# Design review: a helical minibinder for the molybdopterin synthase sulfur carrier subunit

The binder covered a patch of strands and loops on the bacterial molybdopterin synthase sulfur carrier subunit, where exposed hydrophobic side chains lie among acidic and basic ones. Every structure and binding outcome described here was predicted by computation, and none was measured.

Target sequence: MVATLVGRSMMQIEVLLFASLKDLAQADRIAVELPEEASVSDLVEAISEQFPPLADRLPNTRVAVDDRFCSPDDRISAGSEVALIPPVSGG

Starting design, 87 residues: SKAEQEEITKAREYMVADLMTPMMQKEEAGTVTEAEVKEIEAKAGELIKTIRKKIKDKELAAKLIARLRKRLREFKEWAAEVRKANQ

The hydrophobic part of the patch includes the target's loop residues F18 and F69 and its strand residues L16, A64 and I85. Around them, the target carries acidic E14, D28, D67 and E81 and basic K22, R29, R62 and R68. The starting design laid helix 1 across this surface, while helix 3 met target D67, R68 and E81. Each round edited the current lead, meaning the best design so far, and was judged against it.

## Round 1: R71H

R71H, in helix 3, made predicted binding much weaker. Binder R71 had donated a hydrogen bond to the backbone of target D67 and rested against target D67 and R68, despite sharing the latter's positive charge. The variant could not be placed confidently on the target. Histidine is probably too short to reach the same backbone, and the starting design remained the current lead.

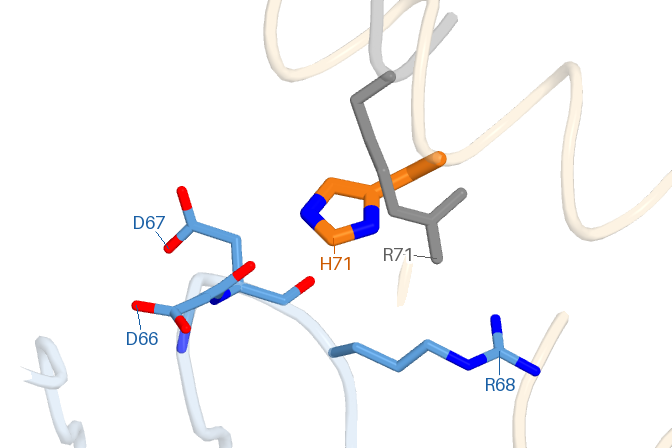
R71H beside target D66, D67 and R68, with the old side chain in gray, the new one in orange and target residues in blue. The close-ups each come from a single predicted structure, whose polar contacts are dashed; the text follows the consensus of the predictions, so the two can differ.

## Round 2: E13Y and V16F

With E13Y and V16F together in helix 1, computed binding went down. Binder E13 had formed a salt bridge with target K22, and both original side chains had leaned on target F18. No reliable binding mode emerged. Two new rings may have crowded that phenylalanine, but the effects of the edits could not be separated, and neither was kept.

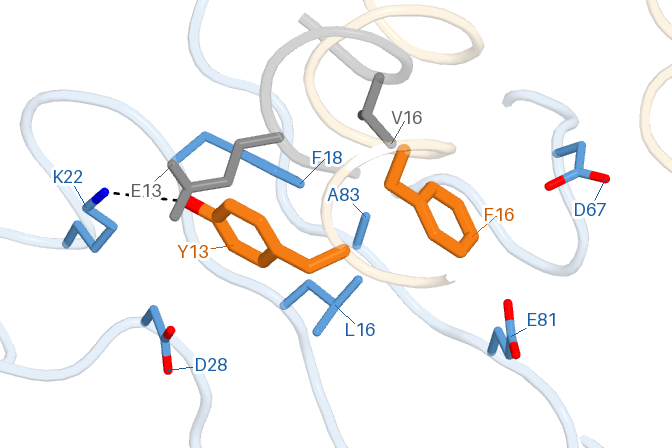
E13Y and V16F among target residues including L16, F18, K22 and D28.

## Round 3: R71Y

R71Y gave a far poorer predicted binder and was dropped. The model no longer settled on a position for the binder, whose arginine had been hydrogen-bonded to the backbone of target D67. Tyrosine can also donate a hydrogen bond, but its rigid ring presumably could not follow the path of a flexible arginine.

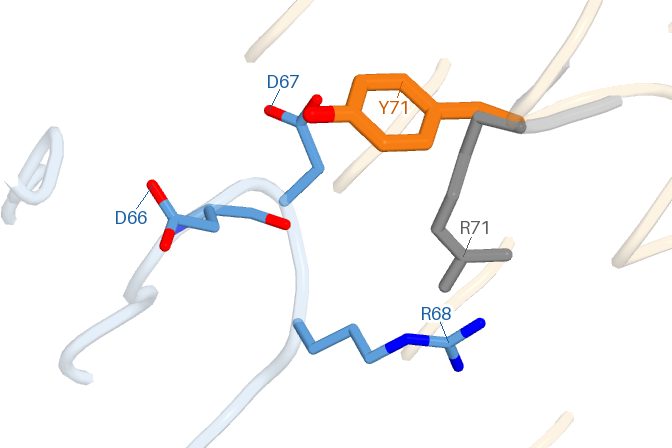
R71Y overlaid on the earlier pose, next to target D66, D67 and R68.

## Round 4: M24Q and E74L

The modelled interface deteriorated sharply under M24Q and E74L, and both were discarded. Binder M24, in helix 1, had nestled among target A64, D67, R68 and F69, while binder E74, in helix 3, had paired with the charge of target R68. The variant's placement was uncertain. Either burying a polar amide or removing a salt bridge could account for the result.

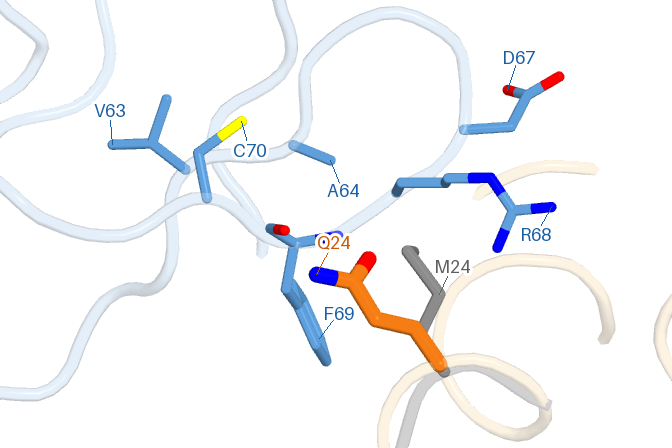
M24Q overlaid on the earlier pose, with target A64, D67, R68 and F69 around it.

## Round 5: E13Y and R71M

Combining E13Y with R71M made predicted affinity fall steeply, so the starting design stayed in place. The edits removed the groups that had bonded to target K22 and to the backbone of target D67, and no dependable complex was predicted. Methionine is long and flexible but cannot donate arginine's hydrogen bond. That fits the earlier results at binder position 71, although this round did not isolate it.

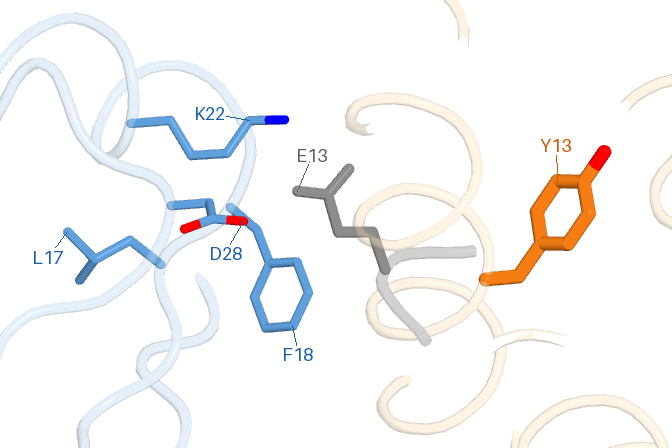
E13Y with target L17, F18, K22 and D28.

## Round 6: R12K and R67N

After R12K and R67N, computed binding went far down, and the pair was rejected. In helix 1, binder R12 had sat near the like charge of target R29, a repulsion that lysine would not remove. In helix 3, binder R67 had formed salt bridges with target D67 and E81, which a short, neutral asparagine cannot replace. That loss is a plausible cause, but the variant had no trustworthy pose and the edits came together.

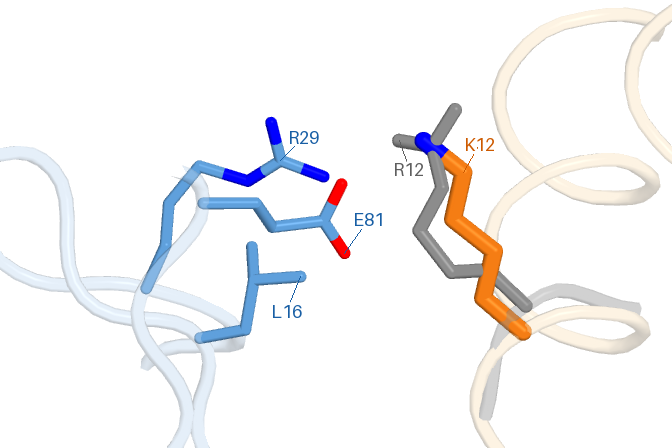
R12K superimposed on the earlier pose, near target L16, R29 and E81.

## Round 7: T9N and T21I

T9N and T21I, both in helix 1, made predicted binding stronger. Binder T9 had only grazed target D28 and R29, whereas N9 lay against target R29 and hydrogen-bonded to it. Binder I21 kept the threonine's contact with target I85 and also reached target F18.

The asparagine's amide plausibly suited the polar rim, and the isoleucine the hydrophobic middle, although neither edit can be credited alone. Both were carried forward in the new current lead.

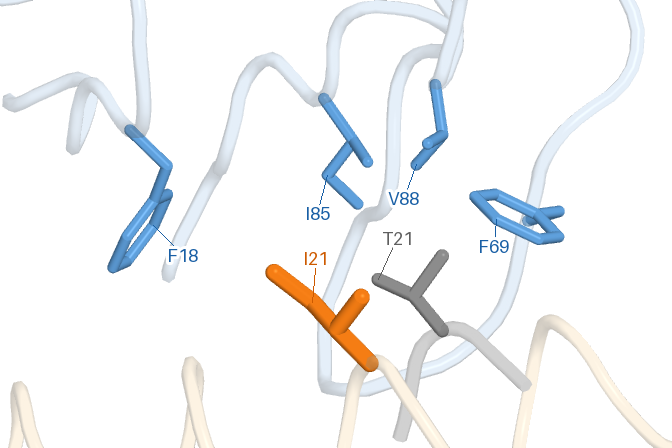
T21I with target F18, F69, I85 and V88.

## Round 8: E28P

Predicted affinity fell sharply with E28P, which was not kept. Binder E28, late in helix 1, had made a salt bridge with target R62 and, in the current lead, also touched target F69. The proline variant had no well-defined position on the target. Proline offers the arginine no polar side chain and lacks a backbone amide hydrogen, so it may also have distorted the helix.

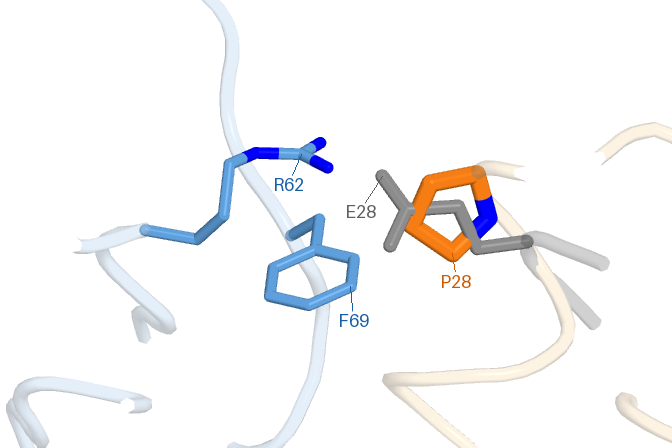
E28P beside target R62 and F69.

## Round 9: E28S and L47I

The modelled interface improved with E28S and L47I, and this variant became the current lead. Binder S28 replaced the salt bridge to target R62 with a hydrogen bond and stayed against target F69. Binder position 47, in helix 2, had no consistent contact with the target before or after.

A negative charge was therefore not required at binder position 28, where a small polar group appeared sufficient. The gain could have come from the serine, from an effect of the isoleucine on the binder's own fold, or from both.

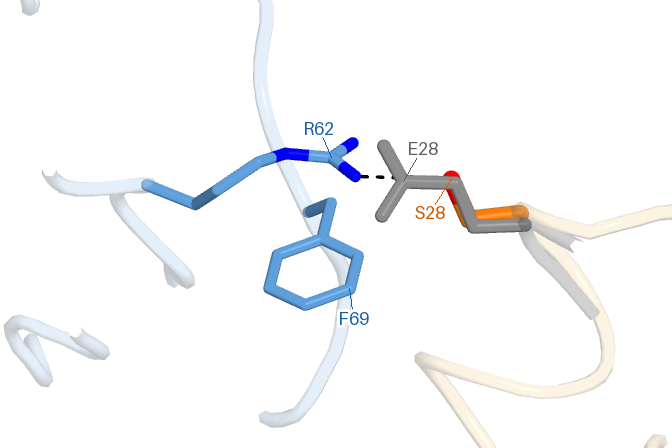
E28S beside target R62 and F69.

## Round 10: E13K and M24Y

E13K with M24Y produced a much poorer predicted binder, and neither edit was retained. In the current lead, binder E13 bridged to target R29 rather than K22 and remained near the like charge of target D28. Binder M24 still sat among target A64, D67, R68 and F69. The variant could not be positioned reliably. Lysine may have been repelled by target R29, or tyrosine may have been too bulky for the methionine's niche.

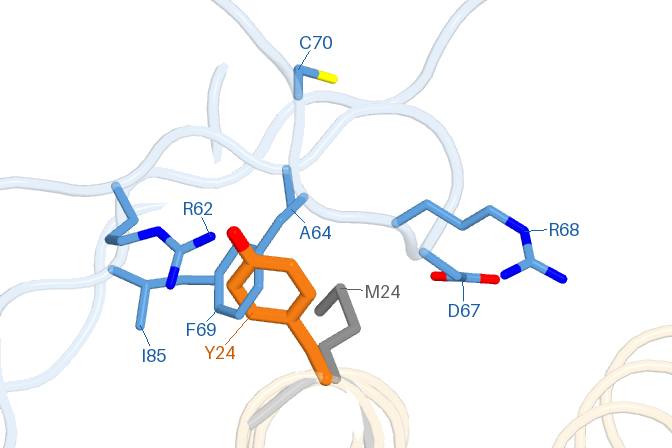
M24Y overlaid on the earlier pose, among target residues including A64, D67, R68 and F69.

## Round 11: E13I and E27M

Under E13I and E27M, both in helix 1, predicted binding was far weaker, and the current lead stood. Isoleucine gave up the salt bridge to target R29, while binder E27 had only brushed target R68. No convincing bound arrangement was found, and the old contacts do not establish which edit mattered more.

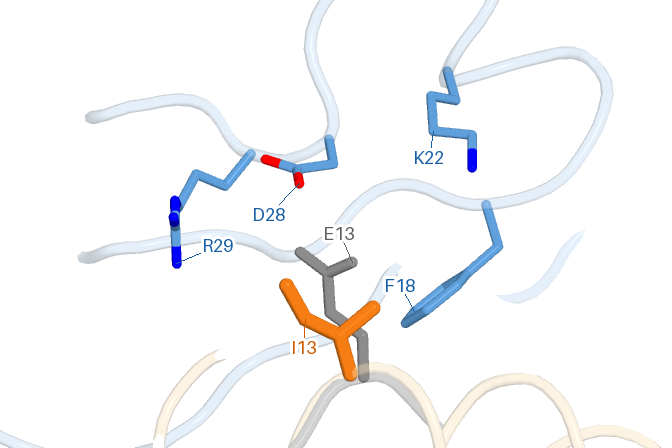
E13I with target F18, K22, D28 and R29.

## Round 12: M24I

M24I alone caused the modelled interface to deteriorate severely and was set aside. The methionine's fit against target A64, D67, R68 and F69 gave way to an uncertain placement of the whole binder. Isoleucine is also hydrophobic, but it is shorter and branches next to the backbone. The site therefore seems to favor a slender, flexible, nonpolar chain, a reading consistent with the rounds that included glutamine and tyrosine there.

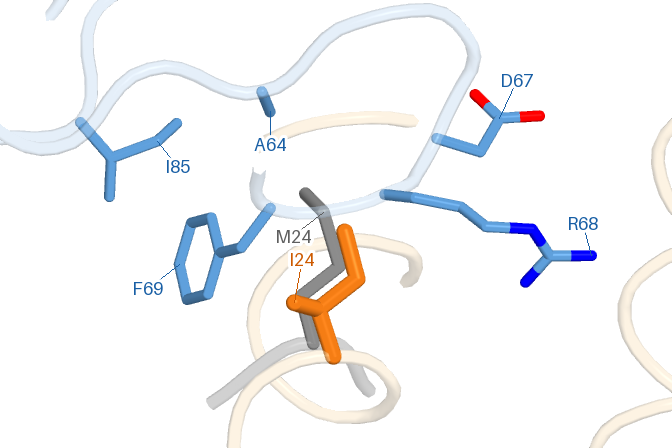
M24I with target A64, D67, R68, F69 and I85.

## Round 13: R12I and R83M

R12I and R83M sent computed binding down steeply, and both were dropped. In the current lead, binder R12 formed salt bridges with E14 and E81 on the target's strands, although it was still near target R29. Binder R83, in helix 3, had no lasting contact with the target. The variant's pose was unresolved. Losing the salt bridges is the simpler explanation, but an indirect effect of R83M cannot be excluded.

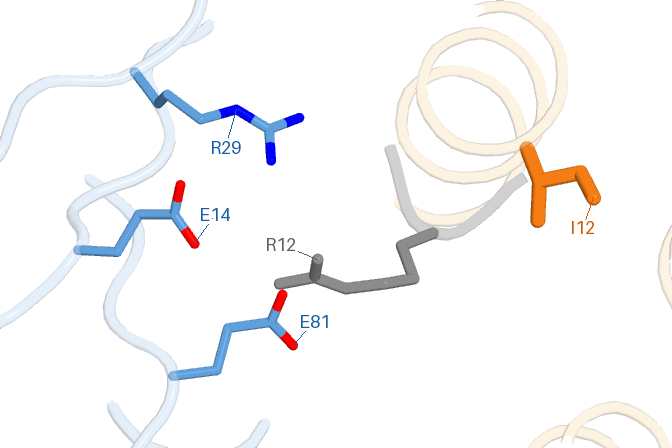
R12I superimposed on the earlier pose, near target E14, R29 and E81.

## Round 14: R71I

With R71I, predicted affinity fell a long way, so the arginine stayed. Isoleucine has no side-chain donor for the backbone of target D67, and the prediction gave no secure pose. Histidine, tyrosine and isoleucine had now each been costly as single edits, which suggests that this target loop favors arginine's combination of reach and hydrogen bonding.

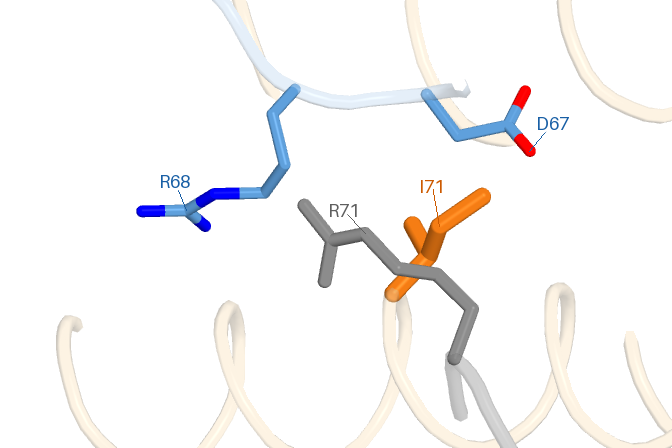
R71I next to target D67 and R68.

## Round 15: A17F

The A17F variant was a far poorer predicted binder and was not carried forward. Like the alanine before it, the phenylalanine in helix 1 touched target F18. Farther along that helix, however, binder Q25 and S28 both lost their packing against target F69. A large ring at such a close approach probably shifted the helix, so that a contact survived locally while others opened up a few turns away.

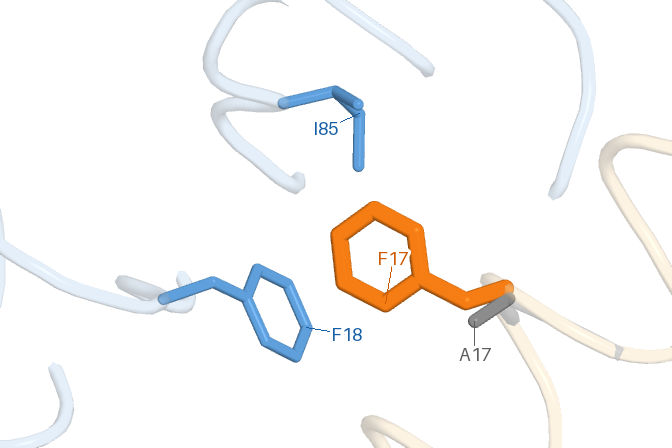
A17F near target F18 and I85, with the old binder laid onto the new pose.

## Round 16: Q25P and R67H

Predicted binding became much weaker with Q25P and R67H, leaving the current lead unchanged. Binder Q25 had rested on target F69, and binder R67 had paired with target D67 and E81. The model could not place the variant with confidence. Proline may have disrupted helix 1, while the shorter, mostly neutral histidine was unlikely to sustain the salt bridges. Either might have sufficed.

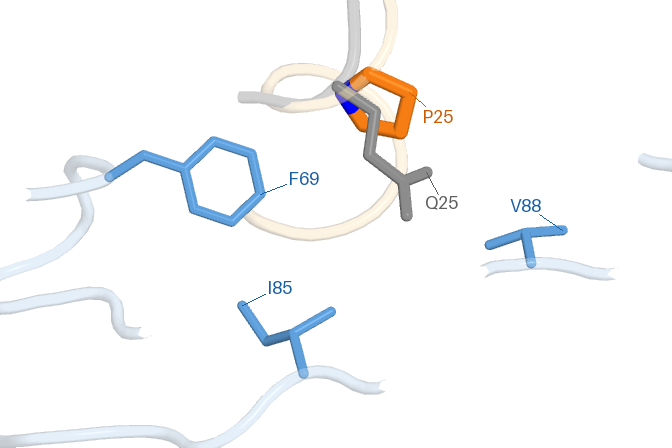
Q25P overlaid on the earlier pose, with target F69, I85 and V88.

## Round 17: R12W and R71H

R12W and R71H together made the modelled interface deteriorate greatly, and the pair was discarded. The original arginines had supplied salt bridges to target E14 and E81 and the hydrogen bond to the backbone of target D67. Without them, no clear binding mode appeared. Because R71H had already been very damaging alone in the starting design, this round says little about tryptophan at binder position 12.

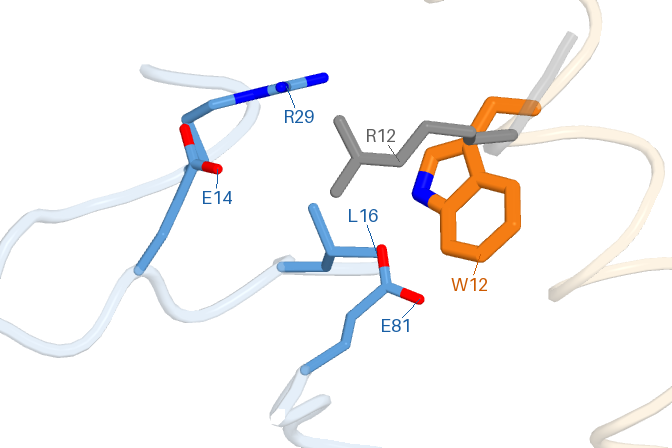
R12W superimposed on the earlier pose, near target E14, L16, R29 and E81.

## Round 18: V16R and Q25V

Computed binding went down heavily with V16R and Q25V, and neither was adopted. Binder V16 and Q25 had lain against target F18 and F69, respectively, and the variant's position was too uncertain to assign new contacts. Arginine would bring a charge onto a hydrophobic surface, while valine has less reach than glutamine and is less favorable in a helix. Both are possible causes.

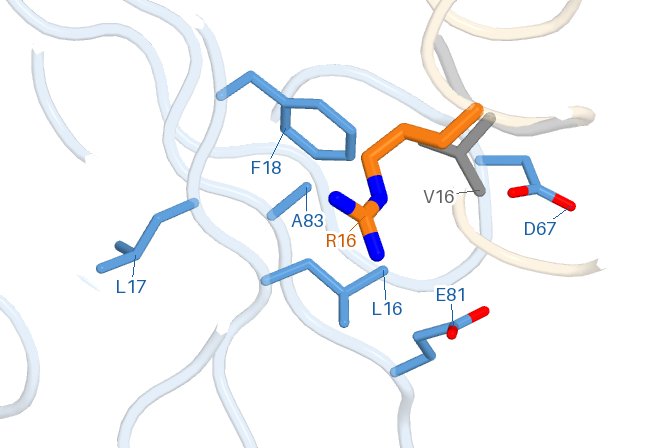
V16R overlaid on the earlier pose, among target residues including L16, F18, D67 and E81.

## Round 19: E13W

Predicted affinity rose with E13W, and the edit was kept. Binder E13 had made a salt bridge with target R29 but also sat near the negative charge of target D28. The tryptophan packed against target F18, K22 and D28 and hydrogen-bonded to the backbone of target L17. Nearby, binder V16 gained a contact with target L16.

The indole's broad face and hydrogen-bond donor, along with relief of the charge repulsion, probably outweighed the lost salt bridge. Tyrosine, lysine and isoleucine had been tried at this position only alongside other edits, so those rounds had not shown that glutamate was needed.

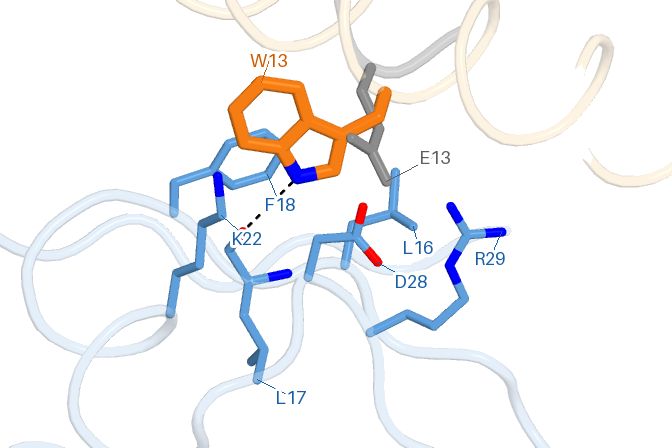
E13W with target L16, L17, F18, K22, D28 and R29.

## The design carrying T9N, E13W, T21I, E28S and L47I

The round 19 variant was the best overall. It had a confidently modelled interface and was a far better predicted binder than the starting design.

Final design: SKAEQEEINKARWYMVADLMIPMMQKESAGTVTEAEVKEIEAKAGEIIKTIRKKIKDKELAAKLIARLRKRLREFKEWAAEVRKANQ

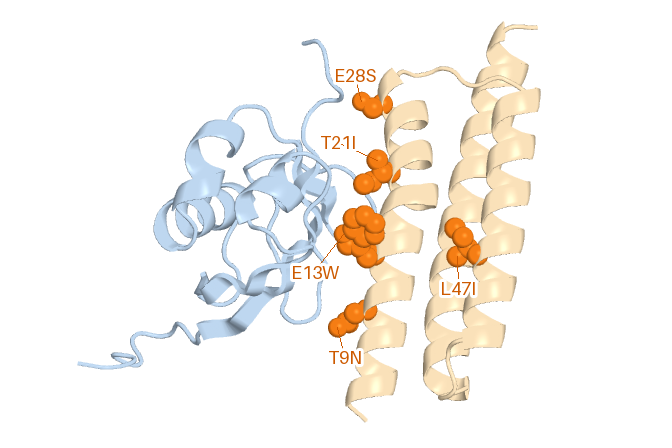
The whole final complex, with the target in pale blue, the binder in pale orange and side chains that differ from the start as orange spheres.

## What this target wants from a binder

The predictions favor a helix that lays closely fitted nonpolar side chains across the patch. Around target F18, that means binder W13, which also bonds to the target backbone, together with V16, a small A17 and I21. Binder M20 lies against target D67, and the unbranched M24 fills the niche beside target A64 and F69. Single edits support the choices at binder positions 13, 17 and 24. The evidence for positions 16 and 21 comes from paired edits, and position 20 was never varied.

At the rim, the predictions favor polar side chains that reach specific partners. The clearest case is binder R71, which bonds to the backbone of target D67. Less directly supported are binder R12 and R67 facing the target's acidic E14, D67 and E81, and binder E74 facing target R68. Neutral hydrogen-bonding residues, binder N9 and S28, appear to suit target R29 and R62, while binder Q25 helps cover target F69.

The modelled results argue against replacing binder R71, adding bulk at position 17, putting a branched side chain at position 24, or introducing proline where helix 1 meets target F69. They also caution against judging a residue by charge alone: binder R71 outperformed every replacement despite a neighboring positive charge, while the salt-bridging glutamates at binder positions 13 and 28 were both replaced in designs with stronger predicted binding.